The binder covers a mostly helical surface of a CysB-like transcriptional regulator from Pseudomonadota. Charged and polar side chains lie among hydrophobic ones here, and an adjoining loop presents a phenylalanine.

Target sequence: MKLQQLKYALEVYRHNLNVSEAAEALFTSQPGISKQIKLLEEEIGIQIFIRSGKRVVSVSQPGKVVLDIAERILRDVQNIKISAASLPDRTAVR

Starting nanobody: QVQLVESGGGSVQAGGSLRLSCAASGYTSSTYAFGWFRQAPGKEREGVAALDRIVDRAYYADSVKGRFTVSLDNAKNTVYLQMNSLKPEDTALYYCAATNPPEGGYRSASTYDYWGQGTQVTVSA

The two are predicted to dock like this:
Amino acid sequence: MKLQQLKYALEVYRHNLNVSEAAEALFTSQPGISKQIKLLEEEIGIQIFIRSGKRVVSVSQPGKVVLDIAERILRDVQNIKISAASLPDRTAVR
Amino acid sequence: QVQLVESGGGSVQAGGSLRLSCAASGYTSSTYAFGWFRQAPGKEREGVAALDRIVDRAYYADSVKGRFTVSLDNAKNTVYLQMNSLKPEDTALYYCAATNPPEGGYRSASTYDYWGQGTQVTVSA
Repeated sequence: MKLQQLKYALEVYRHNLNVSEAAEALFTSQPGISKQIKLLEEEIGIQIFIRSGKRVVSVSQPGKVVLDIAERILRDVQNIKISAASLPDRTAVR
Repeated sequence: QVQLVESGGGSVQAGGSLRLSCAASGYTSSTYAFGWFRQAPGKEREGVAALDRIVDRAYYADSVKGRFTVSLDNAKNTVYLQMNSLKPEDTALYYCAATNPPEGGYRSASTYDYWGQGTQVTVSA
């Protein structure tokens, strides 16, 4: 599971499930973002997004939980970096 | 409080190179992403490149991909935009931007909380 995959799923959600708009906002392609989201879904064993053909049409019930957790994960990664920056130098990762 | 100061702009002939610098003061590991934007006269400001420090990736607009490179020197608290194979269409005022919140897409100006004053790049034919 990659932090990039969580970011991509969150941006699709934030762009009202419009994968093309999310891809454009992220400087990437629609096939690239769709591949990464599919890999994430396969790894965690759930569909985050419900699709009709190639279109994303809704968020699954477990997908809502995953998206909420994903937002906290990205925030906690940032918090780890803040906490490491406040540590004494001999304990800081350089 | 992050403050950003751009430098390295100037005039260059088509095919030339420039390296823009963005010195960050108040820079912390909490800064989520840096972005480079440009605005030509009479046009809307557009996202050019971004560096996401959380997912550790660089991103580029299609118009500059393969020609521009964004990088960060943590020791100097400086973000760079290396611009190669410059074209007259690259003429614009270039802005450095930064954000702490982990939300939003890198291309959108509204994603970024902090902005520099801009540095002019002029590419002559």

Every structure and outcome below is a computational prediction, and none comes from an assay. Residues are numbered sequentially along each chain, without an antibody numbering scheme.

Of the nanobody's three binding loops, CDR1 initially rests against target Ile82. CDR2 reaches from target Leu3, Gln4 and Lys7 to Val77, Gln78 and Lys81, and also touches target Phe27. CDR3 meets target Lys7, Glu11 and the stretch from Glu24 to Phe27. All mutations are in the binder, and each variant is made from, and compared with, the best design so far, called the incumbent.

## Variant 1: positions 106 and 107

Tyr106 to Phe with Arg107 to Tyr is predicted to bind far worse than the starting design. Both original residues form backbone hydrogen bonds with target Ala25 and lie against target Phe27, and Arg107 also bonds to the backbone of target Glu24. The variant has no reliable placement on the target, so its contacts are unknown and neither mutation can be singled out.

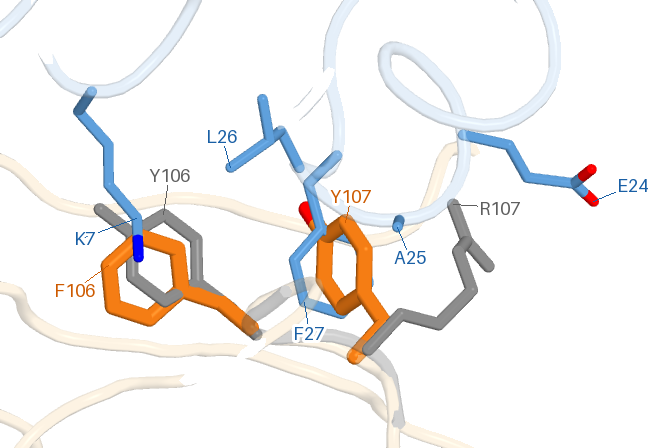
Tyr106 to Phe and Arg107 to Tyr overlaid on the incumbent's pose, with old side chains gray, new ones orange, and target Lys7 and Glu24 through Phe27 blue. Dashes in these pictures mark polar contacts in a single prediction; the text goes by what most predictions agree on, which may be fewer bonds.

## Variant 2: positions 102 and 107

Pairing Pro102 to Thr with Arg107 to Tyr underperforms badly in silico. In the incumbent, the backbone of Pro102 hydrogen-bonds to target Lys7. No dependable complex emerges for the variant. Losing proline may loosen CDR3, but the repeated loss of arginine could also be responsible.

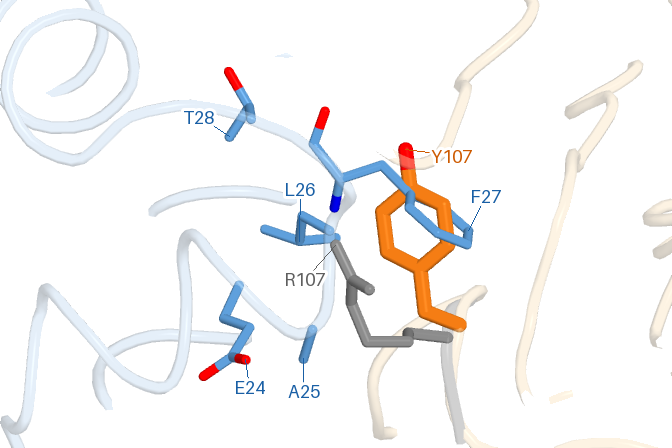
Arg107 to Tyr superimposed on the incumbent's pose, beside target Glu24 through Thr28.

## Variant 3: positions 59 and 107

With Tyr59 to Asn and Arg107 to Leu, predicted binding is much worse. Both original side chains press against target Phe27, so shortening them together plausibly uncovers its ring. This is an inference, since the variant's position is uncertain.

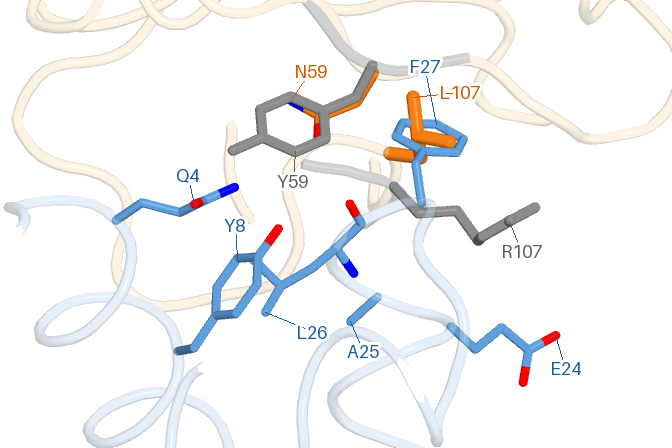
Tyr59 to Asn and Arg107 to Leu on the incumbent's pose, near target Gln4, Tyr8 and Glu24 through Phe27.

## Variant 4: positions 55 and 59

Val55 to Arg plus Tyr59 to Phe underperforms by a wide computed margin. Val55 nestles against target Leu3, Gln4 and Lys7, where a long cation might be crowded or repelled by the lysine. Phe59 keeps the ring that meets target Phe27 but lacks the hydroxyl. Without a credible pose, either change remains suspect.

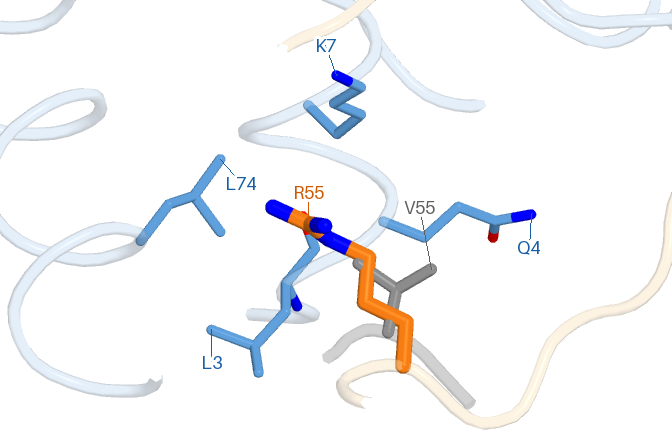
Val55 to Arg laid over the incumbent's pose, with target Leu3, Gln4, Lys7 and Leu74.

## Variant 5: positions 32 and 59

Changing Tyr32 to His and Tyr59 to Gln gives far worse predicted binding. Tyr32 only grazes target Gln78, whereas Tyr59 sits against target Phe27. Losing that aromatic partner is a possible cause, though the variant cannot be placed well enough to tell.

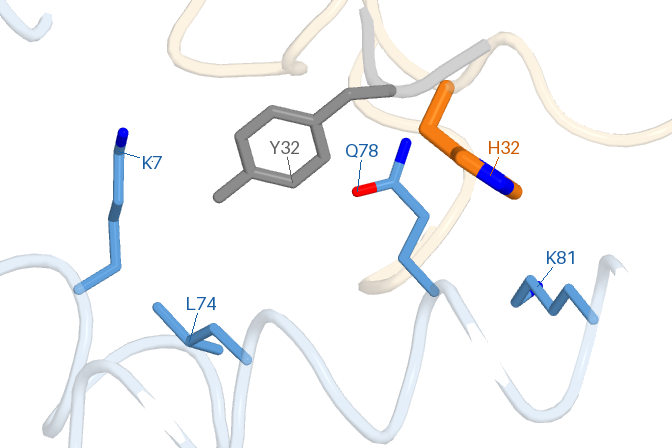
Tyr32 to His on the incumbent's pose, near target Lys7, Leu74, Gln78 and Lys81.

## Variant 6: position 53

Arg53 to Leu, on its own, is predicted to bind worse. Either residue hydrogen-bonds to target Lys81 through its backbone, so the contacts do not explain the decline. A side chain can evidently influence the prediction even when the main chain makes the bond.

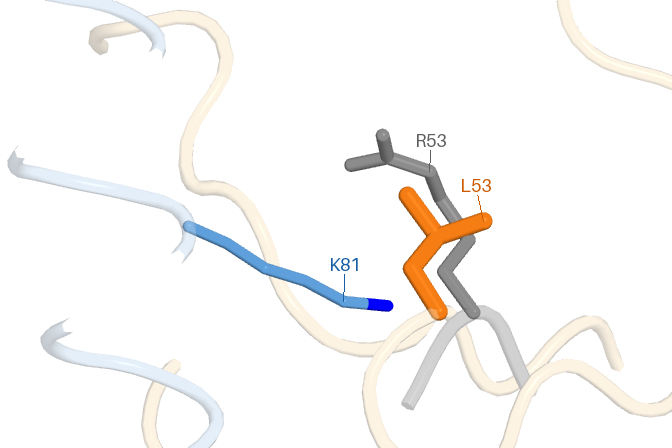
Arg53 to Leu beside target Lys81.

## Variant 7: positions 55 and 102

The combination of Val55 to Ser and Pro102 to Asp underperforms severely in silico. Serine offers target Leu3 less nonpolar surface than valine, while aspartate adds charge and backbone freedom where proline bonds to target Lys7. Either could matter, and no trustworthy pose distinguishes them.

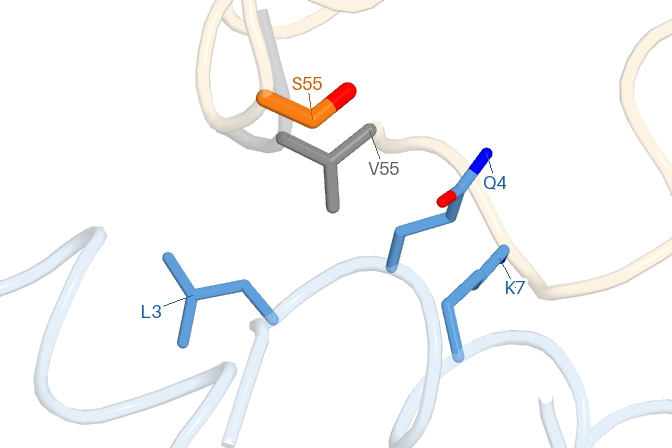
Val55 to Ser overlaid on the incumbent's pose, with target Leu3, Gln4 and Lys7.

## Variant 8: positions 30 and 107

Ser30 to Arg together with Arg107 to Phe is expected to bind much worse. The small serine lies against target Ile82, where arginine may fit poorly. A phenylalanine side chain also cannot hydrogen-bond to the backbone of target Glu24. The variant's own contacts remain unresolved.

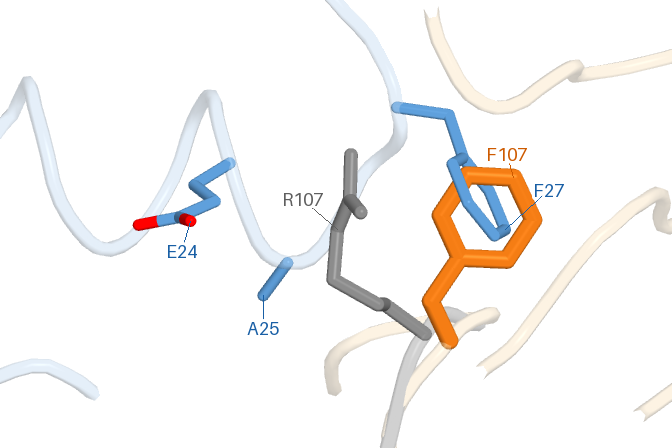
Arg107 to Phe on the incumbent's pose, beside target Glu24, Ala25 and Phe27.

## Variant 9: positions 103 and 107

A variant carrying Glu103 to Ser and Arg107 to Tyr greatly underperforms in silico. Removing Glu103 should ease repulsion from nearby target Glu71, but no convincing complex forms in the model. Any benefit may be masked by the loss of Arg107.

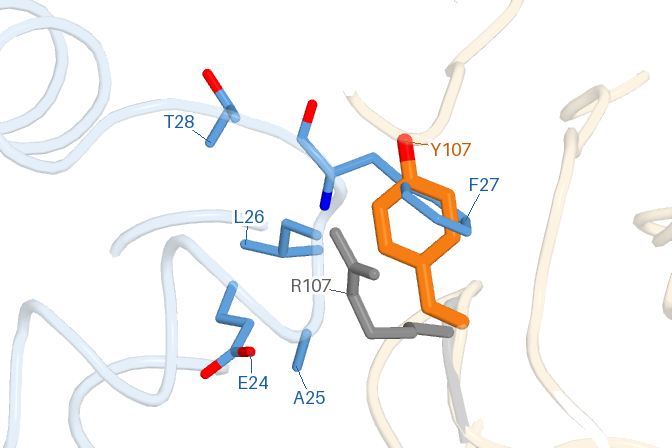
Arg107 to Tyr laid onto the incumbent's pose, along target Glu24 through Thr28.

## Variant 10: position 106

Tyr106 to His leaves predicted binding about level, and the starting design remains the incumbent. Histidine preserves the backbone bond to target Ala25 and the packing against target Lys7 and Phe27, but loses target Leu26. Elsewhere, binder Tyr32 settles against target Gln78, and the backbone of binder Gly105 bonds to target Glu11. A smaller polar ring appears to be tolerated.

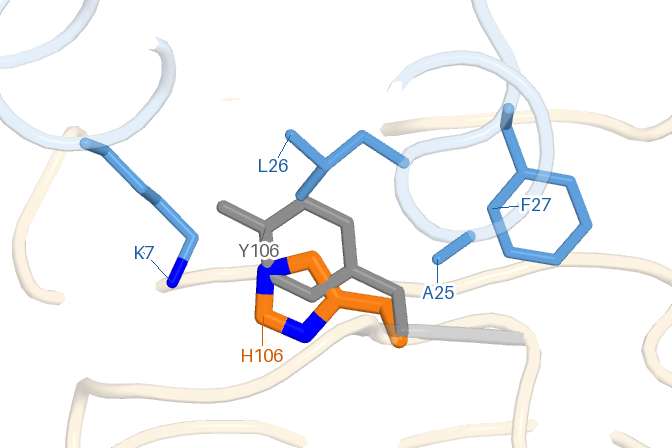
Tyr106 to His among target Lys7, Ala25, Leu26 and Phe27.

## Variant 11: positions 101 and 102

Pro101 to Asn with Pro102 to Glu outperforms the incumbent in silico, and both mutations are carried forward. Position 101 makes no lasting target contact before or after. Glu102 keeps the backbone bond to target Lys7, adds salt bridges to target Lys7 and Arg14, and leans on target Leu74. Binder Tyr32 also gains contact with target Gln78.

Pairing an acid with these basic residues plausibly outweighs its closeness to target Glu71 and the lost bond between binder Gly104 and target Glu11. Removing Pro101 could contribute too, by letting the loop rearrange.

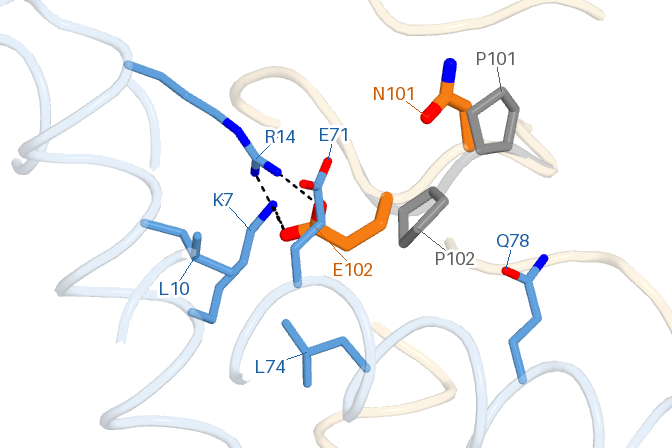
Pro101 to Asn and Pro102 to Glu, with target Lys7, Arg14, Glu71 and Leu74.

## Variant 12: positions 55 and 57

Val55 to Tyr and Arg57 to Tyr together are predicted to bind far worse than the new incumbent. There, Val55 touches target Leu3 and Gln4, while Arg57 touches target Gln4 and hydrogen-bonds to target Tyr8. The bulky rings may crowd this patch, although the variant yields no reliable structure to check.

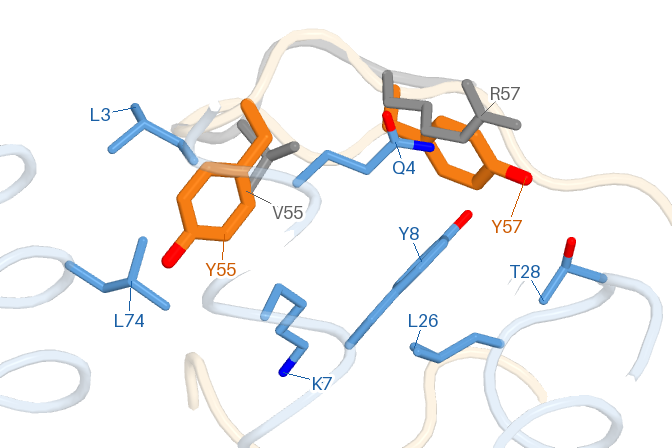
Val55 to Tyr and Arg57 to Tyr on the incumbent's pose, near target Leu3, Gln4, Lys7 and Tyr8.

## Variant 13: positions 32 and 55

Tyr32 to Met plus Val55 to Leu underperforms in silico. Methionine retains contact with target Gln78, leucine adds target Lys7 to valine's contacts, and binder Gly104 regains its bond to target Glu11. However, binder Ile54 loses target Lys81, binder Tyr106 loses target Leu26, and binder Arg107 loses its bond to target Glu24. Local gains seem to come at the expense of the wider fit.

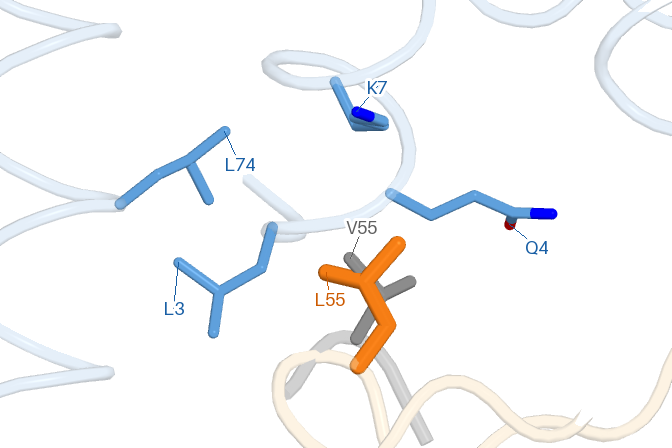
Val55 to Leu beside target Leu3, Gln4, Lys7 and Leu74.

## Variant 14: position 99

Thr99 to Ile is predicted to bind better and joins the incumbent. Neither residue steadily touches the target. Binder Glu103 is no longer close to target Glu71, while binder Glu102 loses its backbone bond to target Lys7. Isoleucine may adjust how CDR3 sits, but the contacts alone do not settle why it helps.

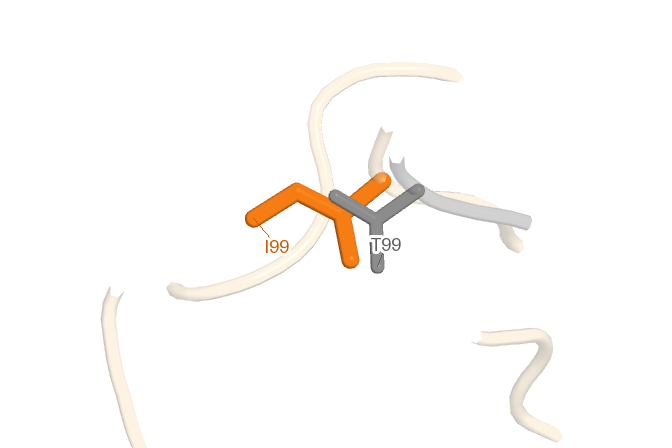
Thr99 to Ile, with no target residue near enough to be drawn.

## Variant 15: positions 99 and 107

With Ile99 to Val and Arg107 to Tyr, the design underperforms heavily in silico. Valine trims a residue with no steady target contact, whereas tyrosine replaces one that engages target Glu24, Ala25 and Phe27. The variant cannot be positioned with confidence, but earlier results make Arg107 the likelier loss.

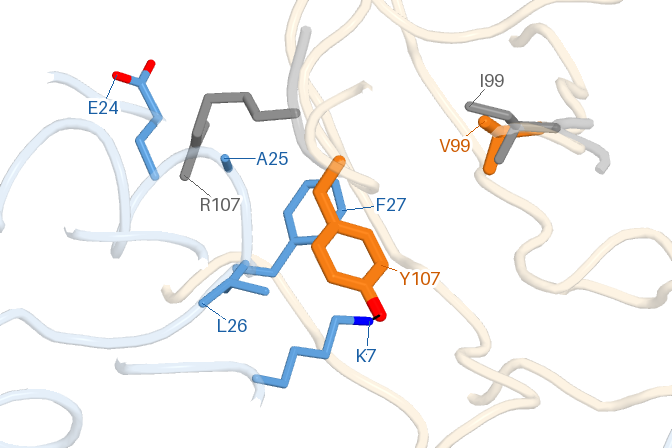
Ile99 to Val and Arg107 to Tyr, with target Lys7 and Glu24 through Phe27.

## Variant 16: positions 100 and 105

Changing Asn100 to Arg and Gly105 to Val gives better predicted binding, and both are kept. Position 100 bonds to target Gln78 through its backbone either way. Val105 trades glycine's backbone bond to target Glu11 for packing against target Glu11, Ala25 and Leu26. Filling this space with a nonpolar side chain is a plausible benefit, though it is not tested alone.

Elsewhere, binder Tyr59 gains a hydrogen bond to target Tyr8. Target Lys7 recovers its bond to the backbone of binder Glu102, but loses their salt bridge and its packing with binder Glu102 and Tyr106. Binder Glu103 again approaches target Glu71.

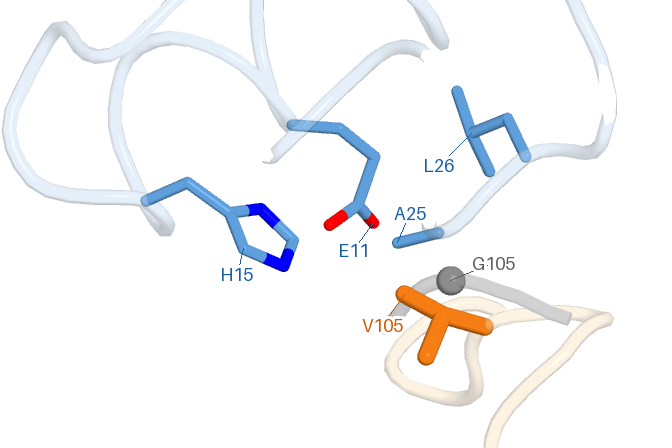
Gly105 to Val among target Glu11, His15, Ala25 and Leu26.

## Variant 17: position 106

Tyr106 to Phe, alone this time, is predicted to bind far worse. The incumbent's tyrosine lies against target Leu26 and Phe27 and shares a backbone bond with target Ala25. Removing just its hydroxyl leaves no dependable pose, which those contacts do not explain. Since histidine is tolerated in the starting design, polarity on this ring may matter.

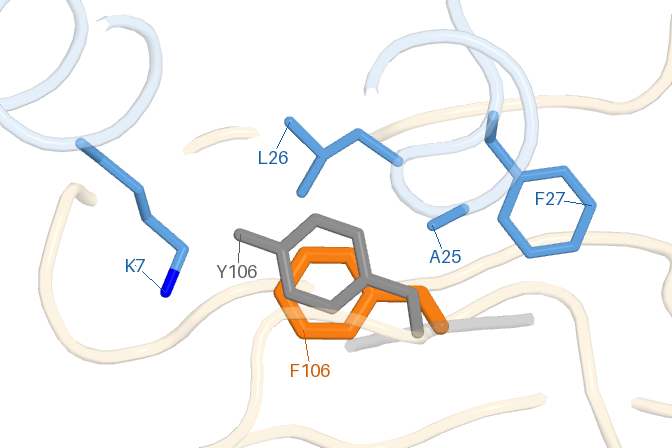
Tyr106 to Phe with target Lys7, Ala25, Leu26 and Phe27.

## What the predictions favor

The best design is variant 16, which is predicted to bind far better than the start. It carries Thr99 to Ile, Asn100 to Arg, Pro101 to Asn, Pro102 to Glu and Gly105 to Val, all in CDR3.

Final sequence: QVQLVESGGGSVQAGGSLRLSCAASGYTSSTYAFGWFRQAPGKEREGVAALDRIVDRAYYADSVKGRFTVSLDNAKNTVYLQMNSLKPEDTALYYCAAIRNEEGVYRSASTYDYWGQGTQVTVSA

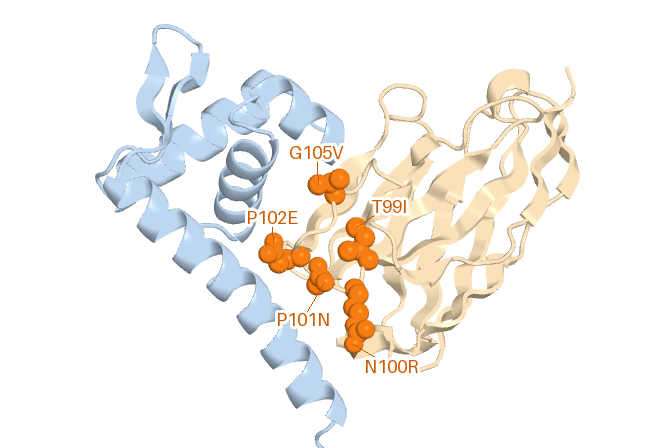
The whole final complex, with the target pale blue, the binder pale orange and side chains that differ from the start as orange spheres.

The predictions favor a CDR3 that follows target Glu24 through Phe27, using a compact hydrophobic residue at binder position 105, a ring with a polar group at 106 and arginine at 107. They also favor glutamate at 102, within reach of target Arg14 and Leu74. Glu102 arrives with Asn101, and Val105 with Arg100, so credit belongs to each pair. Only Ile99 improves the prediction in isolation, apparently indirectly.

In CDR2, the favored arrangement keeps Arg53, hydrophobic Ile54 against target Val77, small Val55 against target Leu3, and aromatic Tyr59 against target Tyr8 and Phe27.

The clearest changes to avoid are Tyr106 to Phe and Arg53 to Leu, each predicted to weaken binding by itself. Every variant replacing binder Val55, Tyr59 or Arg107 also underperforms in silico. Each includes a second mutation, so the evidence is less direct, but the predictions favor leaving those three residues in place.